# Mutations at the interface of a nanobody with an archaeal acylphosphatase-like protein

The target was an acylphosphatase-like domain-containing protein from Archaea.

Target sequence: MRKAVKIQITGPIQPLFFKRFIKDKADKLNIRGFIREIPTATTDKKIEIFIEGDEPDVNAMAEICKIGPSQSNMRKIEEKTETFQNFRDFKILNN

Starting nanobody, numbered sequentially along the chain: QVQLVESGGGLVQAGGSLRLSCAASGFTSSTYTAGWYRQAPGKQRELVAAILSSGYTFYGDSVKGRFTISRGNAKNTVYLQMNSLSVEDTAVYYCARRDSSGSSDTTVTYFDYWGQGTQVTVSS

The predicted pose of the binder on its target:
């Protein structure tokens, strides 16, 4: 069964380190989608993660995103089920 | 009452090995996610390793290939085998546990329960 999830995390996050942590884990679980930083007007950072794939793997990956590399770096976590988009890999999106 | 107790810390020479244990008591669930974190003086607490309820494991970049997280046969104990230790591994090591998977819109931390920590000191 296929599943897609969007996760948004807000807090005093180190964006480069966090994005690399998530990219590495997504690749190991063969998860497709993307991670990107959302611009904010505050000192907190906002990270958007889209993950899709087989439901057990997406469930594991969603837990990994919420665990993160540090317990003190998240003020808010939002998770929503989304429509499958058919990404071919997992990418860090930047401009 | 529920409790997590770390053991197995201590002083070890660089290149050596230690095995940390996290003994859980008072918990009624056999399905859980566990993790090991560490904090060195002046540094942020960092993830060392985690083992999910599914059995999937993952590691922080600095310990990959040297450390192994596992569960004992009775599943009340979680282990961290630490090999090829260096002075940079010196820290207080904490075990952490969450008995349920799922989303939380407002949690600051994923893990619900934490041990008090065990000191690991690596001398050159």
């Amino acid at each position: 069964m296929r599943k897609a999830v969007k996760i948004q995390i807000t807090g005093p996050i180190q964006p480069l380190f966090f994005k690399r942590f998530i990219k590495d884990k997504a690749d190991k679980l063969n998860i497709r989608g993307f991670i990107r930083e959302i611009p904010t007007a505050t000192t907190d950072k906002k990270i958007e993660i889209f993950i899709e794939g087989d439901e057990p793997d997406v469930n594991a990956m969603a837990e990994i995103c919420k665990i993160g590399p540090s317990q003190s770096n998240m003020r808010k976590i939002e998770e929503k089920t989304e429509t499958f988009q058919n990404f071919r890999d997992f990418k860090i999106l930047n401009n | 009452q529920v409790q997590l107790v770390e053991s197995g810390g201590g002083l070890v020479q660089a290149g050596g090995s230690l095995r940390l244990s996290c003994a859980a008591s008072g918990f009624t669930s056999s399905t859980y996610t566990a993790g090991w974190y560490r904090q060195a003086p002046g540094k942020q607490r960092e993830l060392v390793a985690a083992i999910l309820s599914s059995g999937y494991t993952f590691y922080g970049d600095s310990v990959k290939g040297r450390f192994t997280i596992s569960r004992g046969n009775a599943k009340n104990t979680v282990y961290l085998q630490m090999n090829s230790l260096s002075v940079e591994d010196t820290a207080v090591y904490y075990c952490a546990r969450r008995d349920s998977s799922g989303s939380s819109d407002t949690t600051v931390t994923y893990f619900d329960y934490w041990g008090q920590g065990t000191q690991v000191t690596v001398s050159s």

All structures and binding outcomes described here were predicted by computation, and none was measured.

## CDR2 and CDR3 against the target helices

The first mutant of the nanobody was L52->M/G102->Q/F111->H. In the starting design, which served as the parent, L52 lay against target A60 and E63, F111 rested on target I67, and G102 had no lasting contact. The combination was predicted to impair binding severely. No reliable bound structure emerged, although a polar histidine would plausibly cover an isoleucine less well than phenylalanine did.

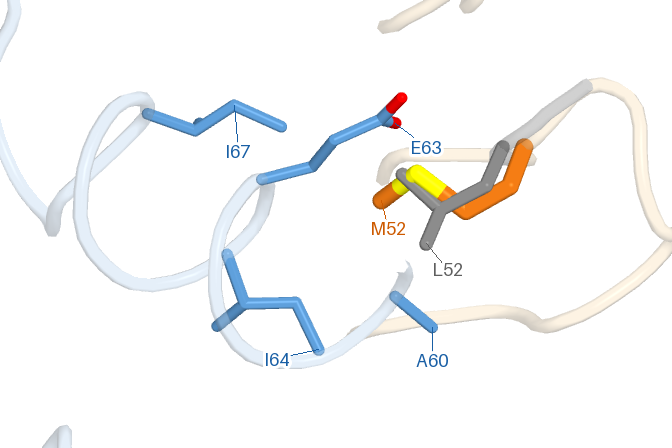
L52->M overlaid on the parent's pose near target A60, E63, I64 and I67, with the old side chain gray, the new one orange and target residues blue. Each close-up shows one of several predicted models, with close polar atoms joined by dashes; only those that persist from model to model count as bonds in the text.

In S104->Q/Y110->R/F111->Y, the mutations replaced a serine with no stable partner, a tyrosine lying across target E63, K66 and I67, and the phenylalanine on target I67. A large impairment of binding was predicted, and the nanobody could not be placed with confidence. Arginine may have been repelled by target K66, but its effect was not separable from the others.

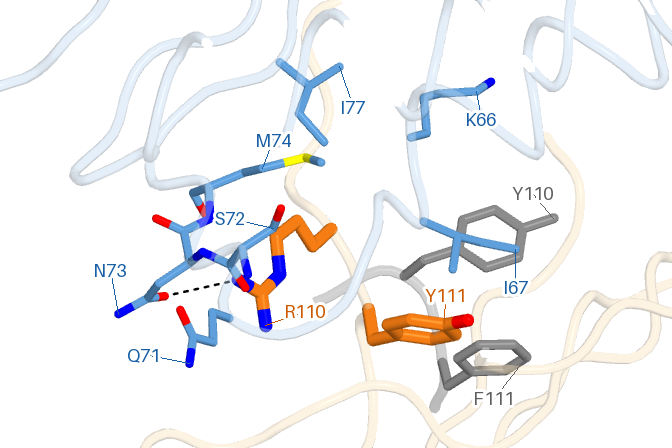
Y110->R and F111->Y with target K66, I67, Q71 and M74.

The mutant L52->M/V108->L/T109->L altered the leucine on target A60 and E63, a valine that grazed target Q71 and M74, and a threonine packed against target Q71. It was predicted to impair binding greatly. No dependable pose was available to show which of the longer side chains, if any, caused crowding.

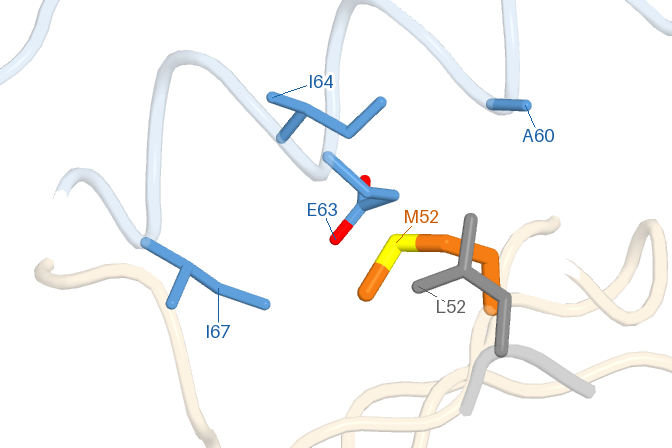
L52->M beside target A60, E63, I64 and I67.

Y110->F removed only the hydroxyl from the ring covering target E63, K66 and I67. Predicted binding was essentially unchanged, and the parent was retained. Phenylalanine covered the same residues, although binder R45 lost its backbone hydrogen bond to target S70 and binder T109 left target Q71. In this parent, the ring apparently sufficed without its hydroxyl.

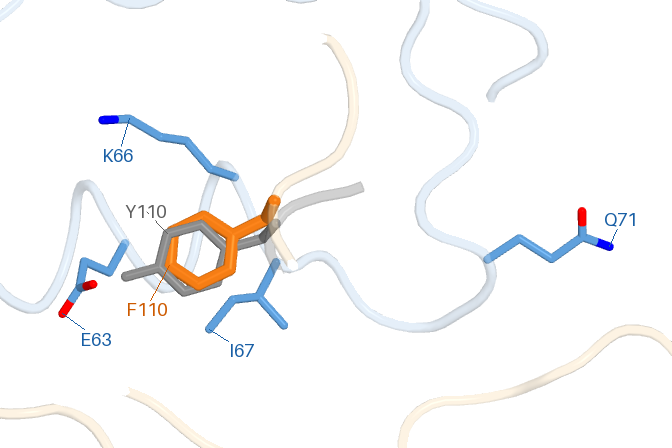
Y110->F with target E63, K66, I67 and Q71.

In CDR2, F58->K replaced a ring nestled among target F21, K25, I64 and I67. This mutation alone was predicted to impair binding severely, and it left no credible bound arrangement. Lysine probably failed to fill the largely hydrophobic site, while also bringing a positive charge close to target K25.

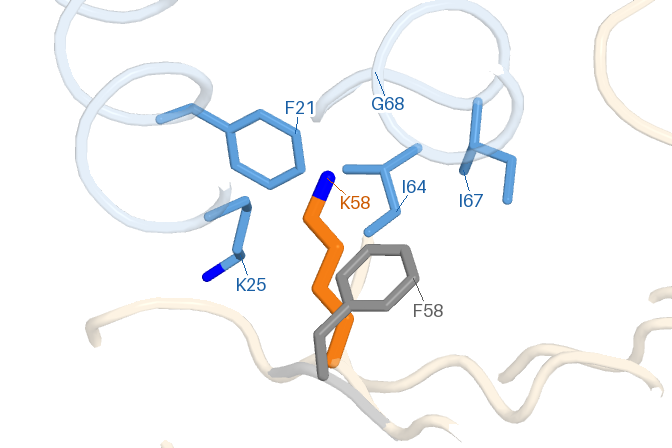
F58->K overlaid on the parent's pose among target F21, K25, I64 and I67.

T33->R/S103->A/V108->L involved CDR1 as well as CDR3. T33 had formed a hydrogen bond with target E63, whereas S103 only brushed target E79, and V108 target Q71 and M74. Binding was predicted to be strongly impaired, and the pose was uncertain. Arginine can pair with glutamate, but it may have been too long for a site where threonine already reached.

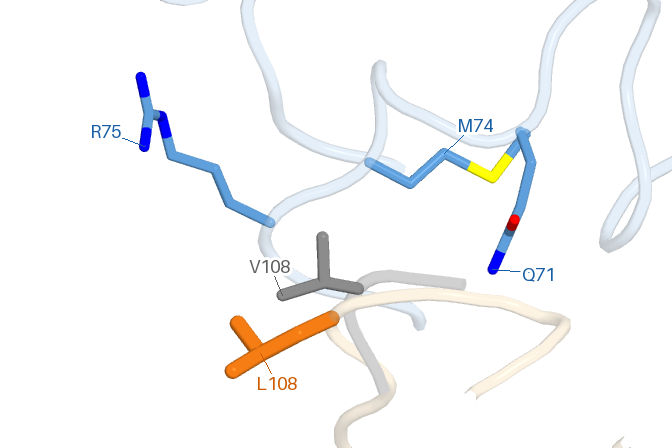
V108->L near target Q71, M74 and R75.

S103->Q lengthened the serine that made marginal contact with target E79. The prediction was a large impairment of binding, with no trustworthy placement of the nanobody. So slight an original contact did not explain the result; a change in the conformation of CDR3 was one possibility.

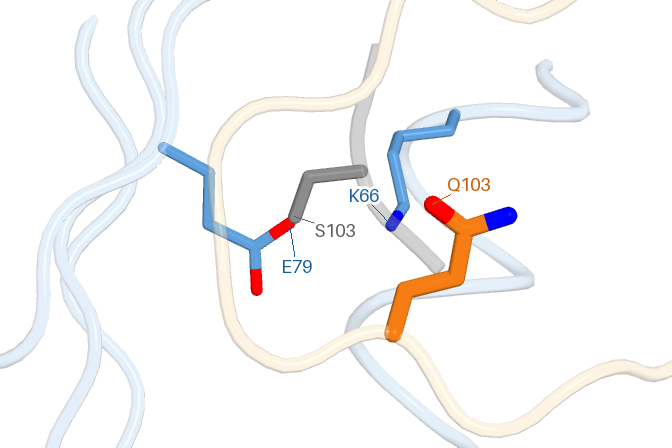
S103->Q overlaid on the parent's pose near target K66 and E79.

L52->K/S104->E/T109->N changed the leucine against target A60 and E63, the unengaged S104, and the threonine against target Q71. This mutant was predicted to impair binding. Its bound geometry remained unresolved, so there was no evidence that the new charges paired with the target to offset any lost packing.

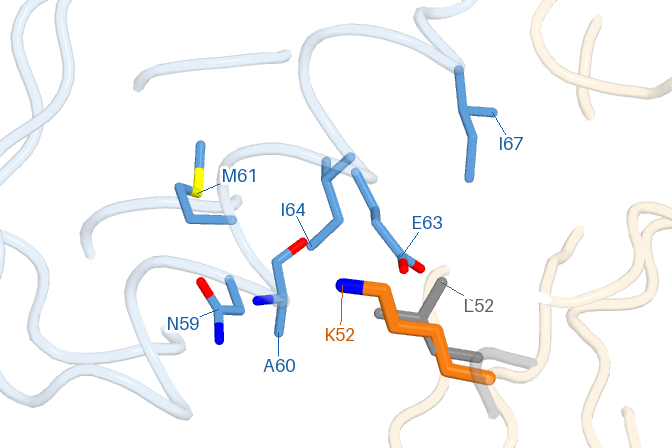
L52->K overlaid on the parent's pose beside target A60, E63 and I64.

Y56->S removed the CDR2 ring that lay over target L29 and I64. A severe impairment of binding was predicted, and no convincing complex was obtained. Serine was presumably too small and polar to shield these aliphatic side chains from water.

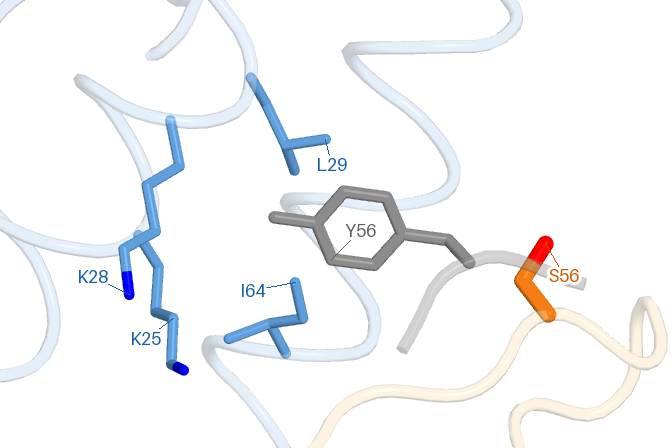
Y56->S with target K25, K28, L29 and I64.

The mutant L52->Y/F58->L/T109->V affected the contacts of L52 with target A60 and E63, of F58 with target F21, K25, I64 and I67, and of T109 with target Q71. Together the mutations were predicted to impair binding greatly. The pose was unreliable, and loss of the F58 ring was only one plausible cause.

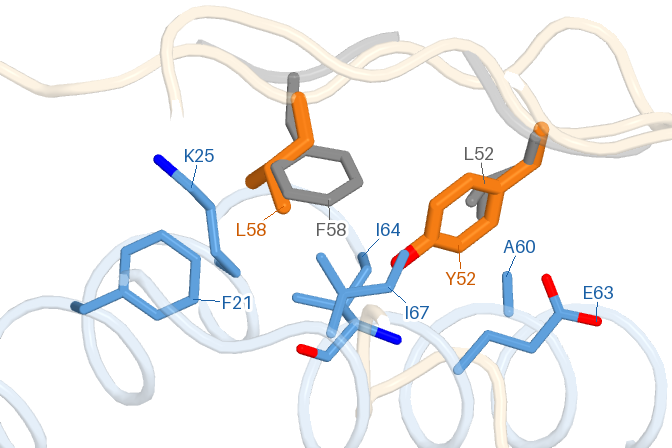
F58->L and L52->Y overlaid on the parent's pose with target F21, K25, A60, E63, I64 and I67.

## The target Q71 loop and the margin of CDR2

T109->S removed a methyl group from the residue packed against target Q71. It was predicted to improve binding greatly, and this mutant became the parent. Serine itself only grazed target S72, but framework R45 exchanged its backbone hydrogen bond to target S70 for a main-chain pairing with target Q71, against which it also packed. The smaller residue may have let the target loop settle against the framework.

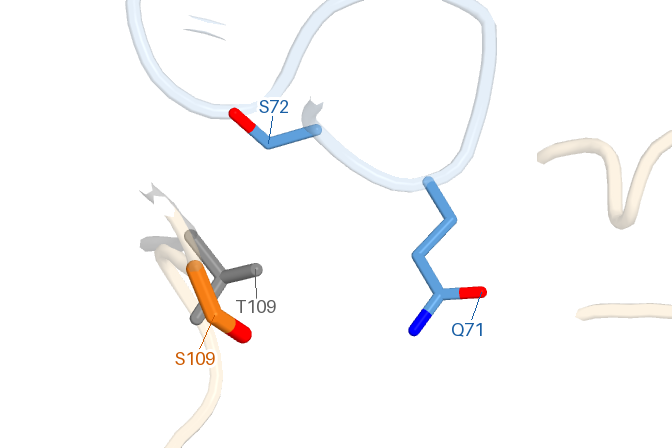
T109->S beside target Q71 and S72.

On this background, T57->A changed a residue between binder Y56 and F58 that had no persistent contact with the target. Binding was predicted to improve, and the mutation was carried forward with T109->S. Alanine likewise stayed clear of the target, so contacts did not account for the gain. An indirect effect on the flanking rings was conceivable.

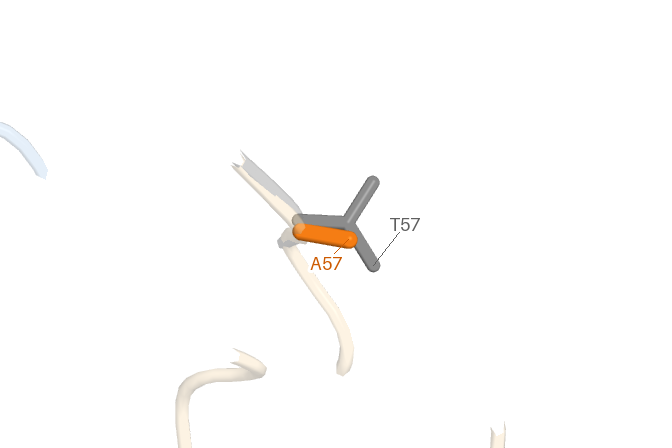
T57->A, with no target residue close enough to be drawn.

## The surface around target K66 and I67

A50->W/T106->E/Y110->H replaced two residues in light contact, A50 with target I67 and T106 with target R75. It also replaced Y110, which in this parent hydrogen-bonded to target E63 while covering target E63, K66 and I67. The set was predicted to impair binding severely. With no well-defined complex, the effects of added bulk, added charge and a smaller ring could not be distinguished.

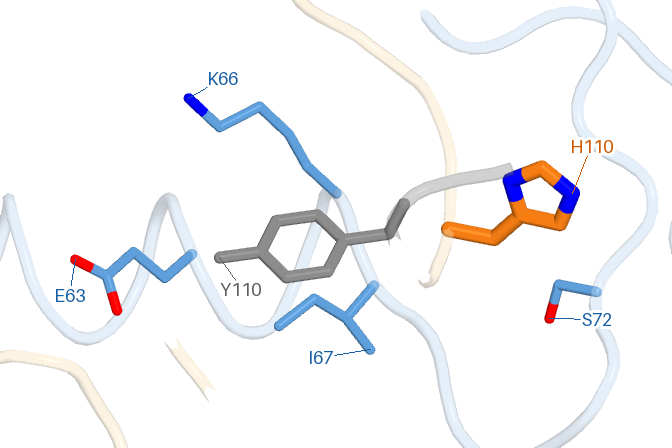
Y110->H with target E63, K66, I67 and S72.

D105->P placed proline in CDR3, where aspartate had skimmed target K76, I77 and E78. The mutation was predicted to leave binding about the same and was not adopted. Proline made only glancing contact with target I77, and the exchange suggested that the aspartate's charge contributed little.

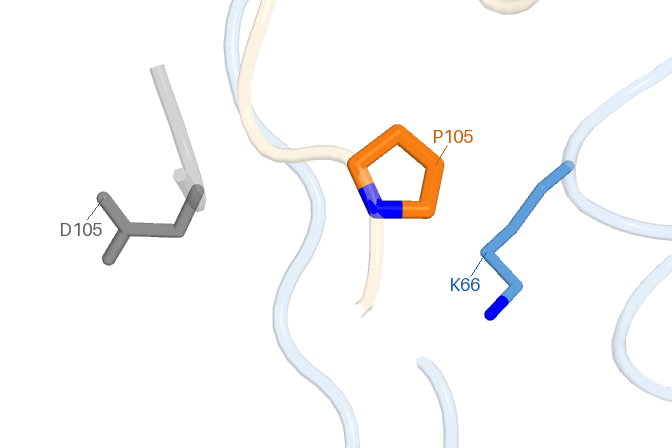
D105->P near target K66, with the parent overlaid on the new pose.

A50->W/Y56->I/F58->L redistributed bulk within CDR2. A50 had scarcely reached target I67, Y56 had covered target L29 and I64, and F58 had contacted target F21, K25, I64 and I67. Predicted binding was greatly impaired. Tryptophan packed against target F21, I64, I67 and G68, but I56 only brushed target L29 and A60, and L58 retained just target I64. Among other shifts, binder T33 and S53 gained hydrogen bonds to target E63, while the framework lost its main-chain bond to target Q71, its packing on target I67 and its salt bridge to target K25. One large ring apparently could not substitute for the original pair.

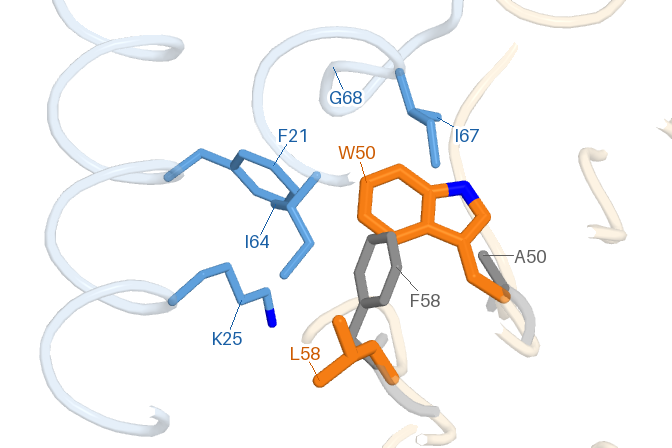
F58->L and A50->W among target F21, K25, I64, I67 and G68.

Y110->M substituted a flexible side chain for the tyrosine that spanned target E63, K66 and I67 and hydrogen-bonded to the glutamate. It was predicted to impair binding strongly. Methionine still lay against target K66 and I67 but no longer engaged E63. Given the earlier tolerance of phenylalanine, the missing ring was a likelier cause than the missing hydroxyl, although the parents differed.

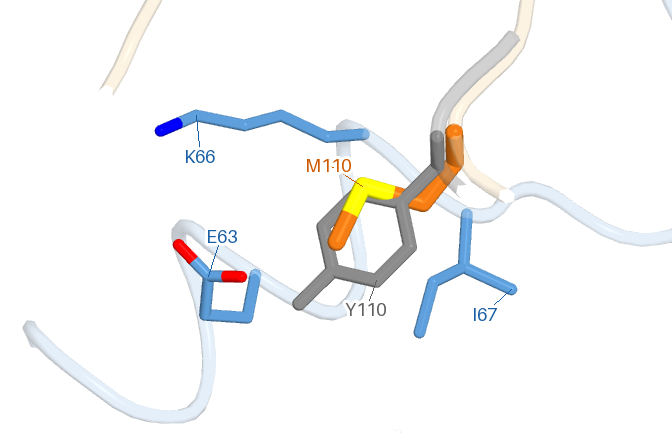
Y110->M against target E63, K66 and I67.

## CDR3 along target M74 to I77

S100->A/D105->P/V108->G altered loosely engaged residues of CDR3. S100 had no regular partner, D105 lay lightly on target K76, I77 and E78, and V108 grazed target S72, N73 and M74. The mutant was predicted to improve binding and became the parent, with all three mutations retained.

A100 remained out of contact, but P105 packed against target K66, and binder G108 and T106 formed main-chain hydrogen bonds with target M74 and I77, respectively. Binder S104 also bonded to target K66, and S109 to the backbone of target S72. Glycine may have allowed the two backbones to approach while proline restrained the loop. Proline alone had been neutral, however, and the gain could not be assigned to any one mutation.

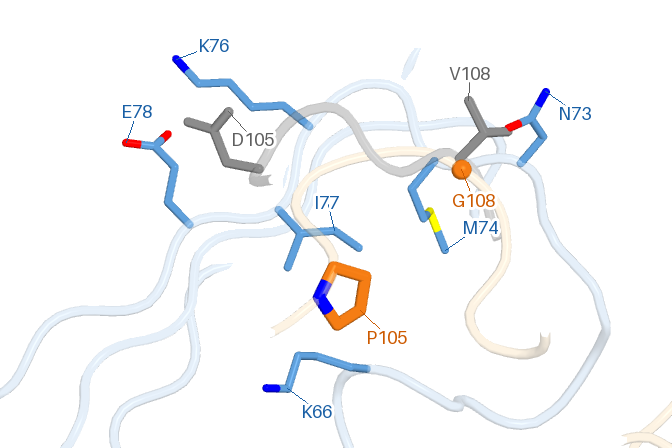
V108->G and D105->P with target K66, N73, M74, K76 and I77.

## CDR2 over target L29 and I64

Y56->W enlarged the ring resting on target L29 and I64. An impairment of binding was predicted, so the parent was kept. Tryptophan contacted the same pair, while binder S109 lost its hydrogen bond to the backbone of target S72. The local contacts offered no explanation, but the larger ring may have shifted the nanobody slightly.

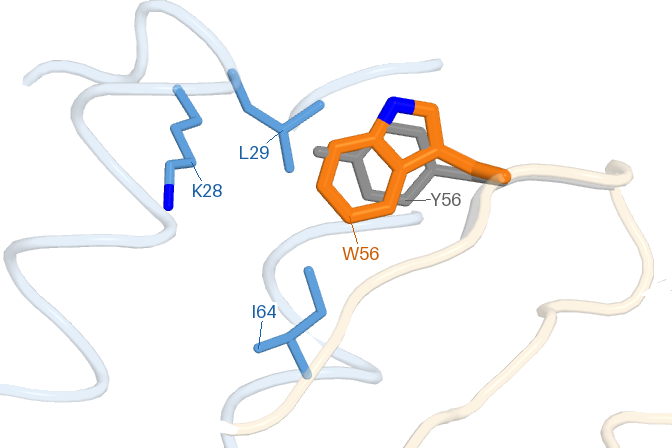
Y56->W beside target K28, L29 and I64.

Y56->I/F58->V/T107->M replaced the tyrosine on target L29 and I64, the phenylalanine among target F21, K25, I64 and I67, and a threonine in faint contact with target M74, R75 and I77. It was predicted to impair binding severely. I56 barely reached target L29 and A60, V58 lacked the contact with target I67, and binder S104, T106 and S109 lost their hydrogen bonds. New contacts formed between M107 and target R75, binder T33 and target E63, and binder L52 and target I64, but did not compensate. The branched side chains probably covered the helices poorly, although methionine may also have disturbed CDR3.

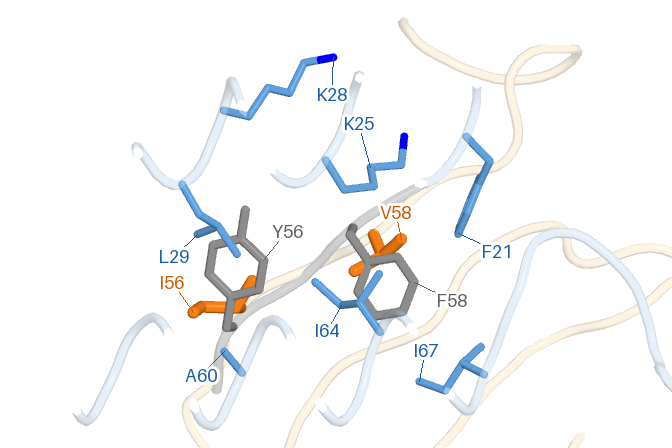
F58->V and Y56->I with target F21, K25, L29, A60, I64 and I67.

## The interface as a whole

The best design carried T57->A/S100->A/D105->P/V108->G/T109->S, which together were predicted to improve binding greatly over the starting nanobody, with a confidently modelled interface.

Final sequence: QVQLVESGGGLVQAGGSLRLSCAASGFTSSTYTAGWYRQAPGKQRELVAAILSSGYAFYGDSVKGRFTISRGNAKNTVYLQMNSLSVEDTAVYYCARRDASGSSPTTGSYFDYWGQGTQVTVSS

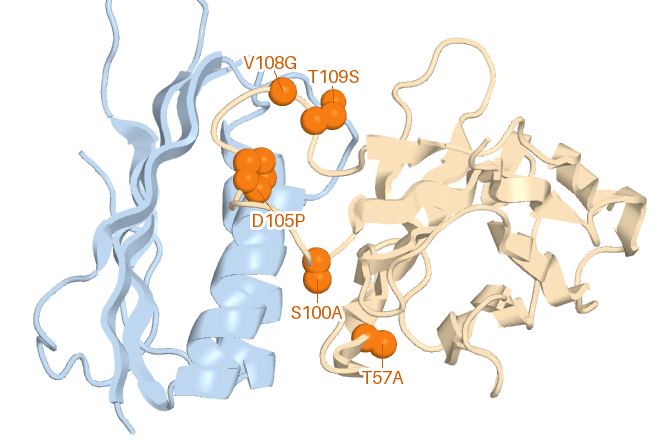
The final complex, with the target pale blue, the nanobody pale orange and side chains that differ from the start as orange spheres.

The predictions favored a binder that covered the target helices with aromatic rings: tyrosine at 56 over target L29 and I64, phenylalanine at 58 among target F21, K25, I64 and I67, and tyrosine at 110 across target E63, K66 and I67, where phenylalanine was also tolerated in the starting design. Binder L47, L52 and F111 completed this hydrophobic surface, although none was mutated alone. In the framework, Y37, Q44, R45 and W114 held the loop around target Q71, while D61 and K64 formed salt bridges with target K25 and D24, respectively.

Around this core, the predictions favored small side chains and backbone pairing. Serine at 109 and alanine at 57 each helped individually, and alanine at 100, proline at 105 and glycine at 108 helped as a set, with CDR3 bonding to the main chain of target M74 and I77. They disfavored small, charged or aliphatic replacements for the central rings, as well as tryptophan at 56 and glutamine at 103. Every predicted gain left the aromatic core intact and adjusted the residues around it.